# Mutating a nanobody against a Bradyrhizobium DUF892 family protein

Target, possibly one domain of the protein: MKDLQKHLKKLRTDAAECKLISDLATDLEKRELFARLTDHLSVLASEVERAISAKVSQHGDGAIKTVARCSRIGSGFTTAALM

Starting nanobody: QVQLQESGGGLVQAGGSLRLSCAASGYIFGILAMGWYRQAPGKEREFVAAILPDGTIYYADSVKGRFTISRDNAKNTVYLQMNSLKPEDTAVYYCAAIAFSYPLRQYWGQGTQVTVSS

The predicted pose of the binder on its target:
């Protein structure tokens, strides 16, 4: 549970940072890339939040596996889609 | 909701200084970053500076070395110290906050005018 909450905080912070990098960028391709990363990280943060809520009310083993898989992909972010 | 209140704008001579303030209120626990943007007449709004909760700071190249962003977490307030002001810095300055919701949301102040005359 504490690990998921730490991961949620990191996802939210990373999404905010990508938003700022997108806004700072003068190159259109860089701006669009970081805007997409912001959106994807925000979606992942929402998935982790739902998994935390499911654990409090009832067990959600499938949600935990999904979160773990996305976290590993997130640590090696490239231009590849996360969807 | 997050509400943002700017202050500190005005008219200043080139080479002068101003300090902008922005106080956040409302749902402040969801704030992930605060910062400043500006918009000159006939131009697009542009990023100026932002600070994250861990102290990470970003500046636009055009203001690096002249502007300093800082944050007072106890007051939920960010400051923009603007030194060595140039006529090119003339713009409406907007405070912005990024807060988590689904989706990620950005909140804006009403803006404060900064005018630099030479």
């Amino acid at each position: 549970m504490k690990d998921l909450q730490k991961h949620l905080k990191k996802l939210r912070t990373d999404a905010a940072e990508c938003k700022l990098i997108s806004d700072l960028a003068t190159d259109l391709e860089k701006r669009e890339l970081f805007a997409r990363l912001t959106d994807h990280l925000s979606v992942l943060a929402s998935e982790v939040e739902r998994a935390i809520s499911a654990k409090v009310s009832q067990h959600g083993d499938g949600a935990i596996k999904t979160v773990a898989r996305c976290s590993r992909i997130g640590s090696g972010f490239t231009t590849a889609a996360l969807m | 909701q997050v509400q943002l209140q700017e202050s500190g704008g005005g008219l200043v001579q080139a080479g002068g200084s101003l300090r902008l303030s922005c106080a956040a209120s409302g749902y402040i626990f969801g704030i992930l970053a605060m910062g400043w943007y500006r918009q000159a007449p006939g131009k697009e709004r542009e990023f100026v500076a932002a600070i994250l909760p861990d102290g990470t700071i970003y500046y636009a190249d055009s203001v690096k070395g002249r502007f300093t962003i800082s944050r007072d977490n106890a007051k939920n307030t960010v400051y923009l110290q603007m030194n060595s002001l140039k006529p090119e810095d003339t713009a409406v300055y907007y405070c912005a906050a990024i807060a988590f919701s689904y989706p990620l949301r950005q909140y804006w102040g009403q803006g404060t005018q900064v005018t630099v005359s030479s």

The site is helical, with hydrophobic target residues Ala16, Leu20, Ile21 and Leu24 among charged Arg12, Glu17, Lys19 and Asp23. The nanobody meets it with its three CDR loops and framework residues Tyr37 and Phe47. Numbering is sequential along each chain.

Every structure and every statement about binding here comes from computation, not measurement. Each round mutates the baseline, the best nanobody so far, and is compared with it.

## Round 1: tryptophan in place of Phe100, asparagine in place of Arg105

In CDR3, Phe100 rests against target Arg12, while Arg105 makes no lasting contact. What do these mutations do?

Prediction: Predicted affinity is higher, and this becomes the baseline. The pose shifts, and Trp100 reaches target Ser42 and Ala45 as well as Arg12. Asn105 stays clear. The larger ring plausibly helps, though neither mutation is tested alone.

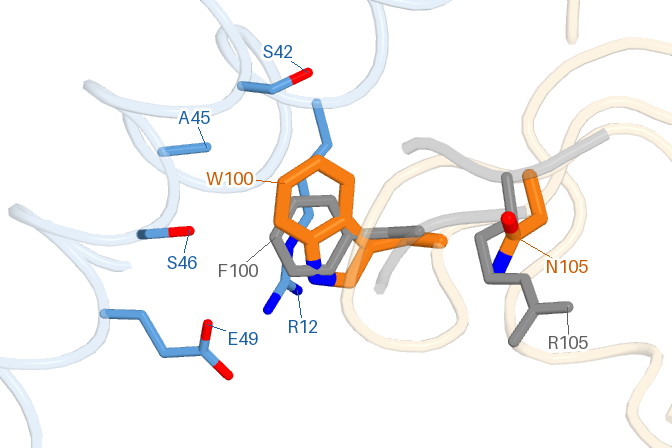
Trp100 and Asn105 with target Arg12, Ser42 and Ala45, showing old side chains in gray, new in orange and target residues in blue. Dashes in these pictures mark polar contacts in a single prediction; a bond that most other predictions lack is treated as absent in the text.

## Round 2: histidine in place of Tyr58

Tyr58 in CDR2 hydrogen-bonds to target Glu17 and lies against it, Ile21 and Leu24. How does a smaller ring fare?

Prediction: It lowers predicted affinity. In a shifted pose, His58 keeps those partners and binder Phe47 gains target Leu20, so the contacts alone do not explain the loss.

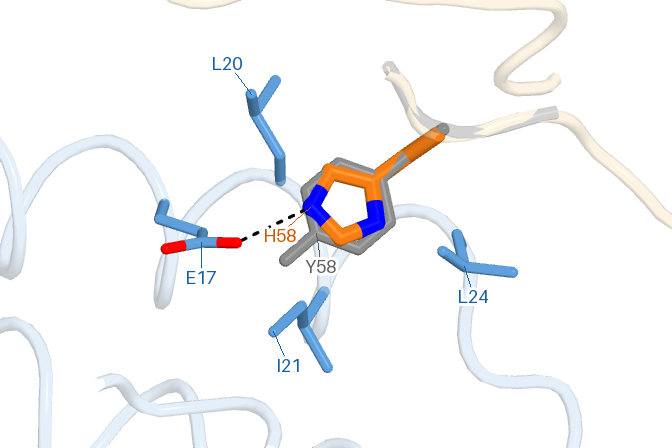
Histidine in place of Tyr58, with target Glu17, Ile21 and Leu24.

## Round 3: histidine in place of Tyr58, leucine in place of Ile98

Tyr58 spans target Glu17, Ile21 and Leu24, and CDR3's Ile98 covers Ala16, Lys19 and Leu20. What if both change?

Prediction: Predicted affinity is much lower. As the pose shifts, His58 retains only target Glu17 and Leu98 loses Leu20, although binder Tyr102 gains target Val43. Together, the mutations seem to loosen the hydrophobic packing.

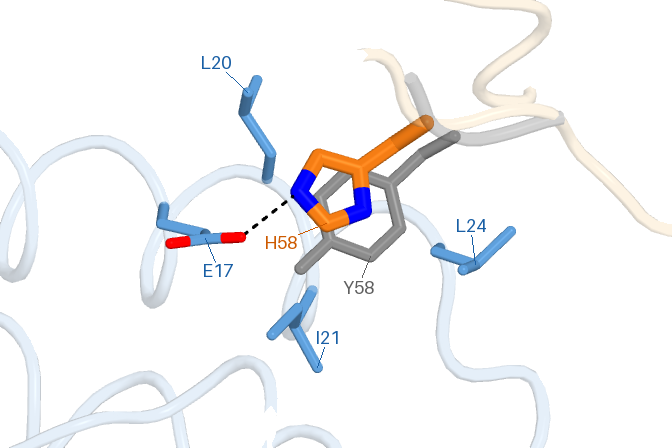
His58 replacing tyrosine, beside target Glu17, Leu20, Ile21 and Leu24.

## Round 4: histidine in place of Ile98, leucine in place of Trp100

Within CDR3, Ile98 contacts target Ala16, Lys19 and Leu20, and Trp100 contacts Arg12, Ser42 and Ala45. Which way does affinity move?

Prediction: The variant has far lower predicted affinity and no reliable pose. Added polarity at 98, lost ring surface at 100, or both may be responsible.

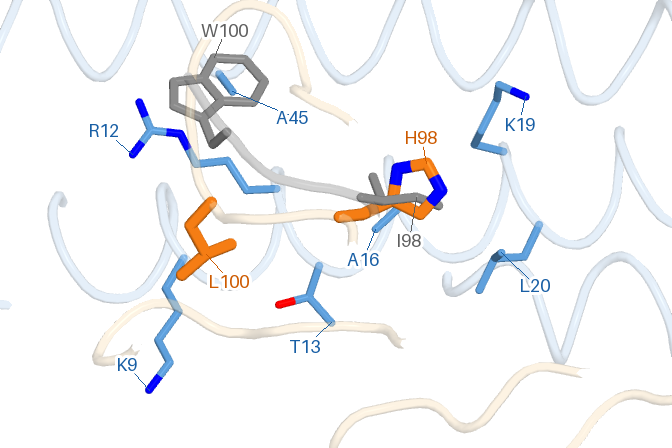
His98 and Leu100, with target Arg12, Ala16, Lys19 and Leu20.

## Round 5: tyrosine in place of Leu52, phenylalanine in place of Thr56

In CDR2, Leu52 sits against target Glu17 and Leu20, and Thr56 grazes Glu17. What comes of adding two aromatic rings?

Prediction: Predicted affinity is much lower, and placement becomes uncertain. Either ring might crowd the helix.

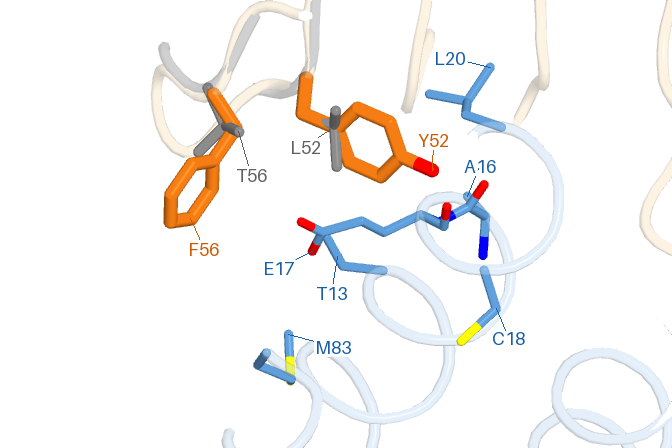
Tyr52 and Phe56 overlaid on the baseline pose, near target Glu17 and Leu20.

## Round 6: asparagine in place of Asp54, leucine in place of Ile98

CDR2's Asp54 brushes target Met83, while Ile98 covers Ala16, Lys19 and Leu20. How does this pair compare?

Prediction: Higher predicted affinity makes it the baseline. The pose shifts, Leu98 keeps isoleucine's partners, and binder Tyr58 gains target Leu20. Asn54 has no lasting contact. Removing a negative charge from the loop facing target Glu17 may help, but credit cannot be divided. Given round 3, leucine's effect probably depends on its surroundings.

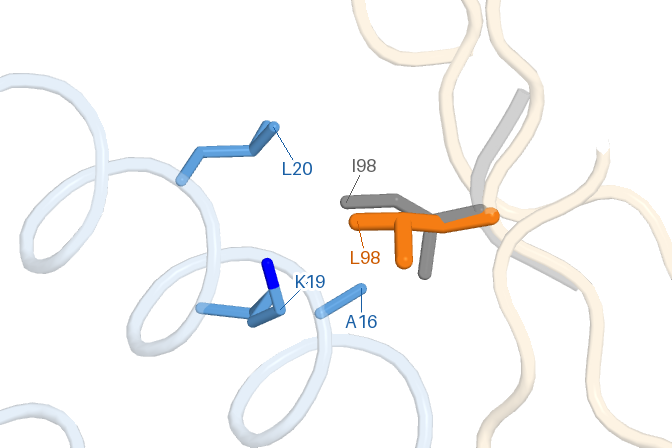
Leucine in place of Ile98, with target Ala16, Lys19 and Leu20.

## Round 7: histidine in place of Tyr58

Tyr58 now touches target Leu20 and Ile21 while hydrogen-bonding to Glu17. What does histidine do in this setting?

Prediction: Predicted affinity is again lower. His58 keeps the hydrogen bond but packs against target Glu17 and Leu24 instead. Tyrosine's larger, less polar ring probably suits this patch better.

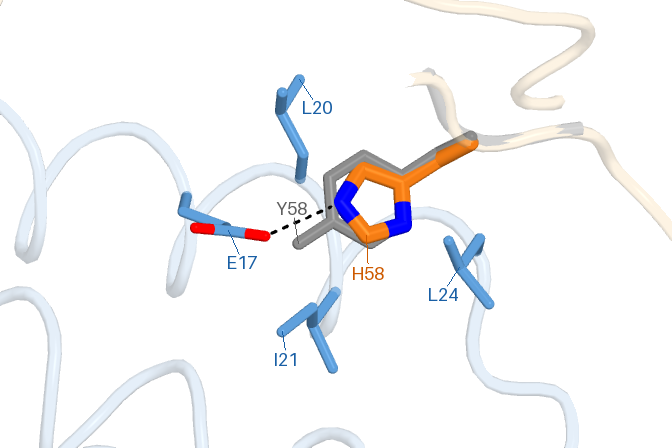
His58 replacing tyrosine, among target Glu17, Leu20, Ile21 and Leu24.

## Round 8: phenylalanine in place of Tyr59, glutamine in place of Leu104

CDR2's Tyr59 skims target Leu24, and CDR3's Leu104 rests on Ala15. What follows from changing both?

Prediction: Much lower predicted affinity follows, with no dependable pose. Polar glutamine may be a poor partner for alanine, though Phe59 could also contribute.

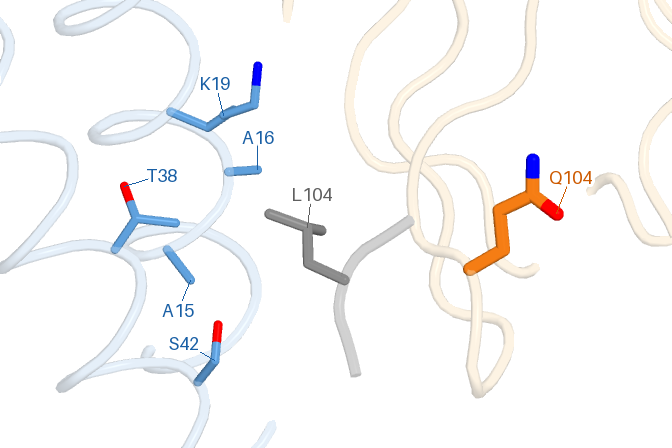
Gln104 overlaid on the baseline pose, near target Ala15 and Ala16.

## Round 9: histidine in place of Leu52, phenylalanine in place of Tyr59

In CDR2, Leu52 leans on target Glu17, and Tyr59 skims Leu24. How do these substitutions fare?

Prediction: Predicted affinity ends up far lower. Yet His52 hydrogen-bonds to the target's Thr13 backbone and touches Thr13, Glu17 and Leu20, while Phe59 still skims Leu24. Burying a polar ring may cost more than the bond returns, but Phe59 is shared with round 8 and remains suspect.

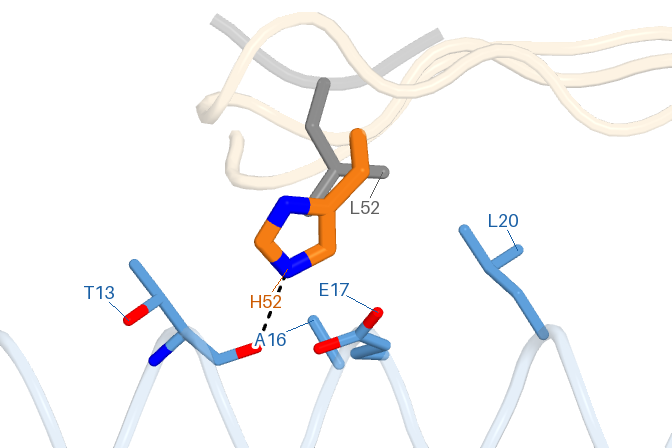
Histidine in place of Leu52, with target Thr13, Glu17 and Leu20.

## Round 10: valine in place of Pro53

Pro53 in CDR2 has no lasting target contact. Does replacing it matter?

Prediction: Predicted affinity is higher, and Val53 joins the baseline. It only grazes target Thr13, but binder Leu52 gains target Ala16, while binder Tyr58 loses target Leu20. Releasing proline's backbone constraint may let the loop settle better.

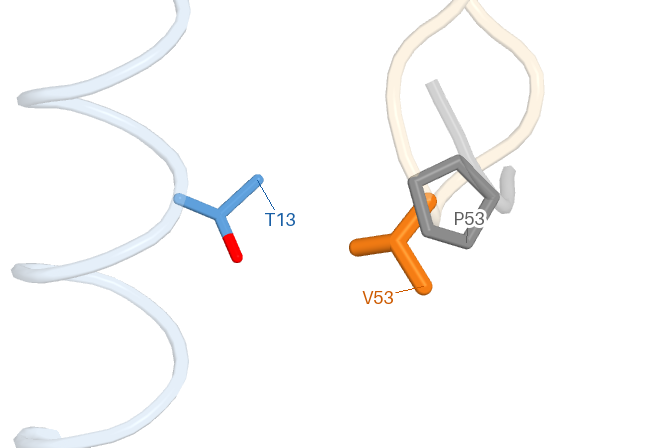
Valine in place of Pro53, beside target Thr13.

## Round 11: tyrosine in place of Leu52, phenylalanine in place of Leu98

Both leucines contact target Ala16 and Leu20, with Leu52 also on Glu17 and Leu98 on Lys19. What do larger side chains do here?

Prediction: They give much lower predicted affinity and no trustworthy pose. The shared space may be too tight for one or both rings.

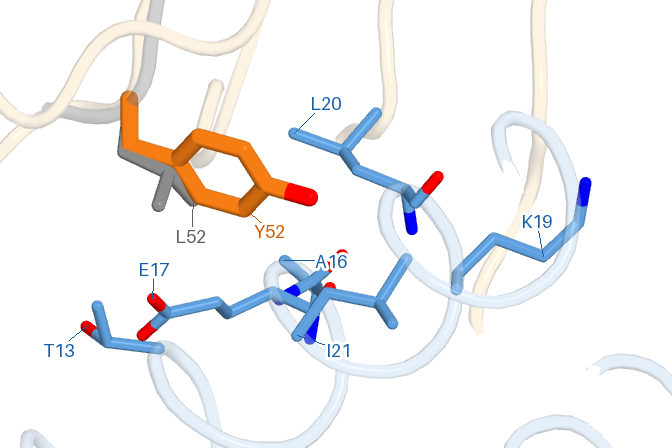
Tyr52 overlaid on the baseline pose, near target Ala16, Glu17 and Leu20.

## Round 12: methionine in place of Tyr58, glutamate in place of Leu98

Tyr58 hydrogen-bonds to target Glu17 and touches Ile21 and Leu24, while Leu98 covers Ala16, Lys19 and Leu20. What is the effect?

Prediction: This pair has lower predicted affinity. Met58 touches target Glu17, Leu20 and Ile21 without hydrogen bonding. Glu98 loses leucine's packing and sits near target Asp23, where like charges probably repel. Binder Gln106 also loses its hydrogen bond to target Lys19.

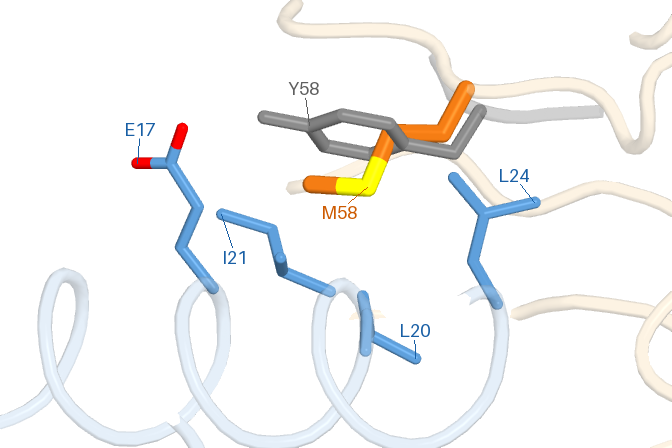
Methionine in place of Tyr58, with target Glu17, Leu20 and Ile21.

## Round 13: lysine in place of Leu52, leucine in place of Trp100

Leu52 contacts target Ala16, Glu17 and Leu20. Trp100 spans target Arg12, Ser42, Ala45 and Glu49, now hydrogen-bonding to the last. How does the variant compare?

Prediction: Its predicted affinity is far lower, and its pose is unresolved. Lysine may bury a charge, while leucine lacks tryptophan's breadth and hydrogen-bond donor.

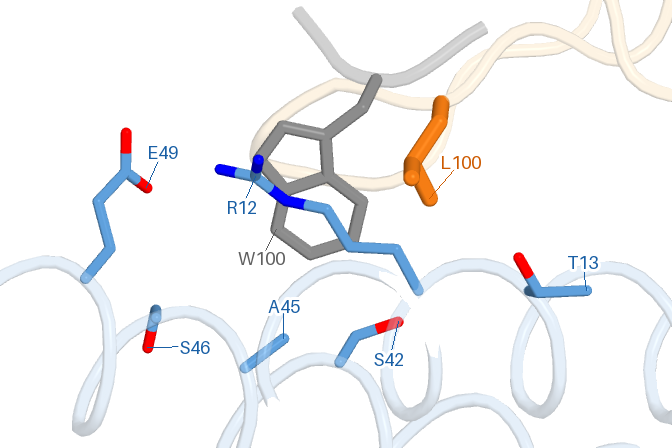
Leucine in place of Trp100, with target Arg12, Ser42, Ala45 and Glu49.

## Round 14: leucine in place of Ala50, tyrosine in place of Trp100

CDR2's Ala50 meets target Leu20, and Trp100 stretches from Arg12 to Glu49. What happens when one grows and the other shrinks?

Prediction: Predicted affinity is much lower, with no clear placement. Leu50 may crowd target Leu20, or tyrosine may fit tryptophan's patch poorly.

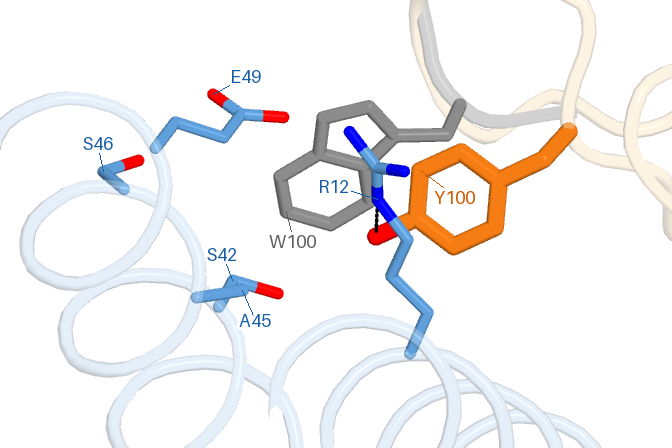
Tyrosine in place of Trp100, with target Arg12, Ala45 and Glu49.

## Round 15: arginine in place of Thr56

Thr56 in CDR2 lightly touches target Glu17. What does a positive charge do there?

Prediction: Predicted affinity is essentially unchanged, so the baseline stands. Arg56 forms a salt bridge with target Glu17, but shedding water and immobilizing a long side chain may cancel the benefit.

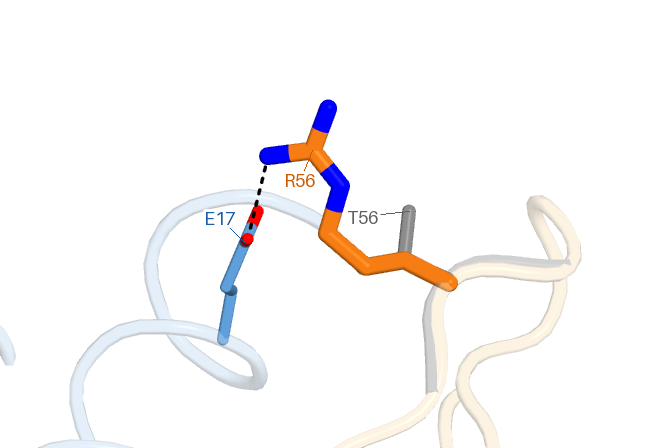
Arginine in place of Thr56, beside target Glu17.

## Round 16: serine in place of Asn54, phenylalanine in place of Leu98

Asn54 brushes target Thr13, and Leu98 covers Ala16, Lys19 and Leu20. Where does this pair leave affinity?

Prediction: It leaves predicted affinity far lower. Ser54 makes no lasting contact, Phe98 loses target Ala16, and binder Gln106 no longer hydrogen-bonds to target Lys19. The ring probably fits poorly, though serine may contribute.

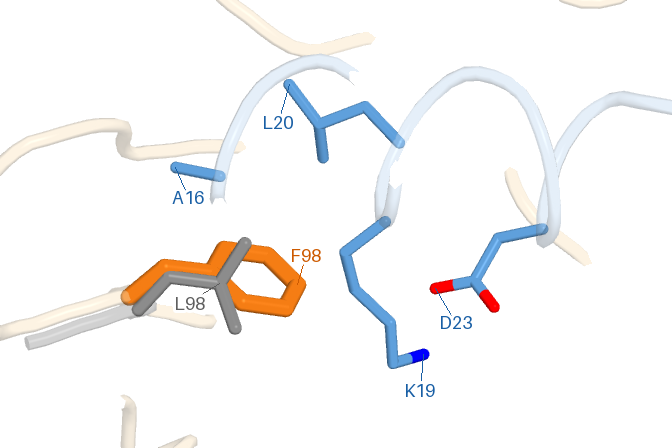
Phenylalanine in place of Leu98, with target Ala16, Lys19 and Leu20.

## Round 17: aspartate in place of Leu32, glutamine in place of Leu52

CDR1's Leu32 contacts target Arg12 and Ala16, and Leu52 contacts Ala16, Glu17 and Leu20. How do polar replacements fare?

Prediction: Predicted affinity is much lower. Asp32 retains only target Ala16, while Gln52 loses Ala16 but hydrogen-bonds to the Thr13 backbone. Binder Tyr58 trades target Ile21 for Leu20. As in round 9, the new bond may not repay burying polar groups.

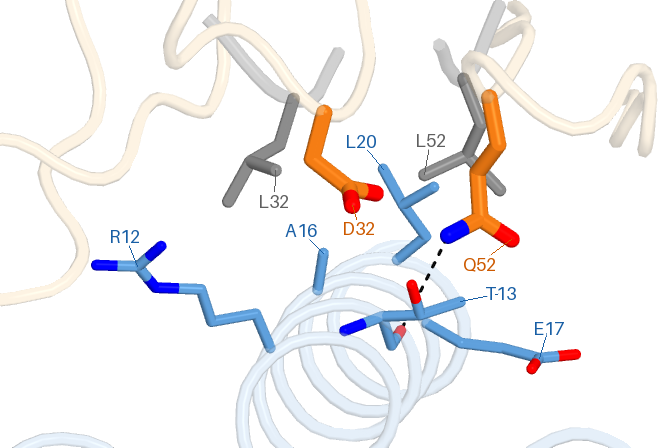
Asp32 and Gln52, with target Arg12, Thr13, Ala16 and Glu17.

## Round 18: glycine in place of both Tyr102 and Pro103

In CDR3, Tyr102 grazes target Glu49, and Pro103 has no lasting contact. What does removing both side chains do?

Prediction: The baseline passes to this variant, whose predicted affinity is higher. Neither glycine steadily touches the target, so contacts offer no explanation. A more flexible loop might seat binder Trp100 and Leu104 better.

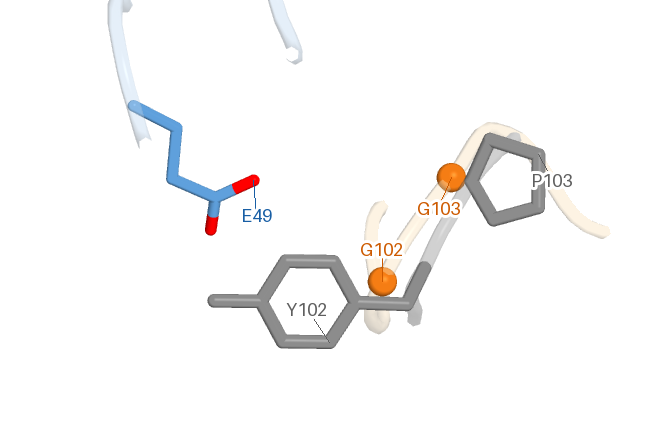
Glycines in place of Tyr102 and Pro103, near target Glu49.

## What this target wants from a binder

The round 18 design is best overall, with a confidently modelled interface and far higher predicted affinity than the start. It carries Val53, Asn54, Leu98, Trp100, Gly102, Gly103 and Asn105.

Final nanobody: QVQLQESGGGLVQAGGSLRLSCAASGYIFGILAMGWYRQAPGKEREFVAAILVNGTIYYADSVKGRFTISRDNAKNTVYLQMNSLKPEDTAVYYCAALAWSGGLNQYWGQGTQVTVSS

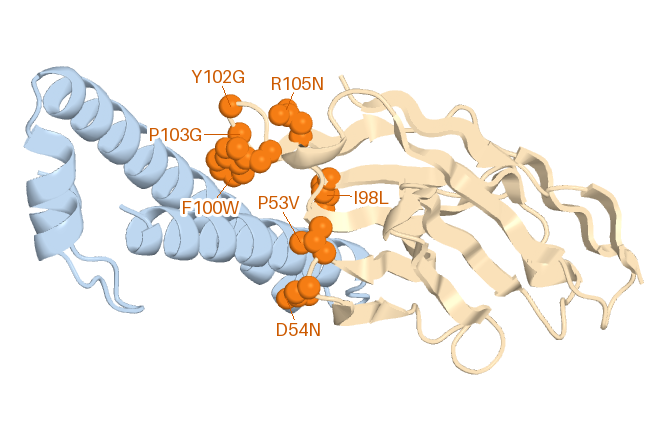
The final complex, with target pale blue, binder pale orange and side chains that differ from the start as orange spheres.

The predictions favor aliphatic side chains over target Ala15, Ala16 and Leu20: leucines at binder positions 32, 52, 98 and 104, and a small alanine at 50. They favor aromatics that both pack and hydrogen-bond, with binder Tyr58 at target Glu17 and binder Trp100 between target Arg12 and Glu49. The final model also retains binder Tyr37 and Phe47 around target Asp23, and binder Gln106 bonded to target Lys19. Beside these anchors, valine at 53 and glycines at 102 and 103 are favored, perhaps through loop shape.

The predictions disfavor histidine at 58, variants with aromatic, polar or charged residues at 52 or 98, and variants with smaller residues at 100. Apart from histidine at 58, these were tested only in pairs, so individual blame is uncertain. An extra hydrogen bond or salt bridge does not guarantee higher predicted affinity.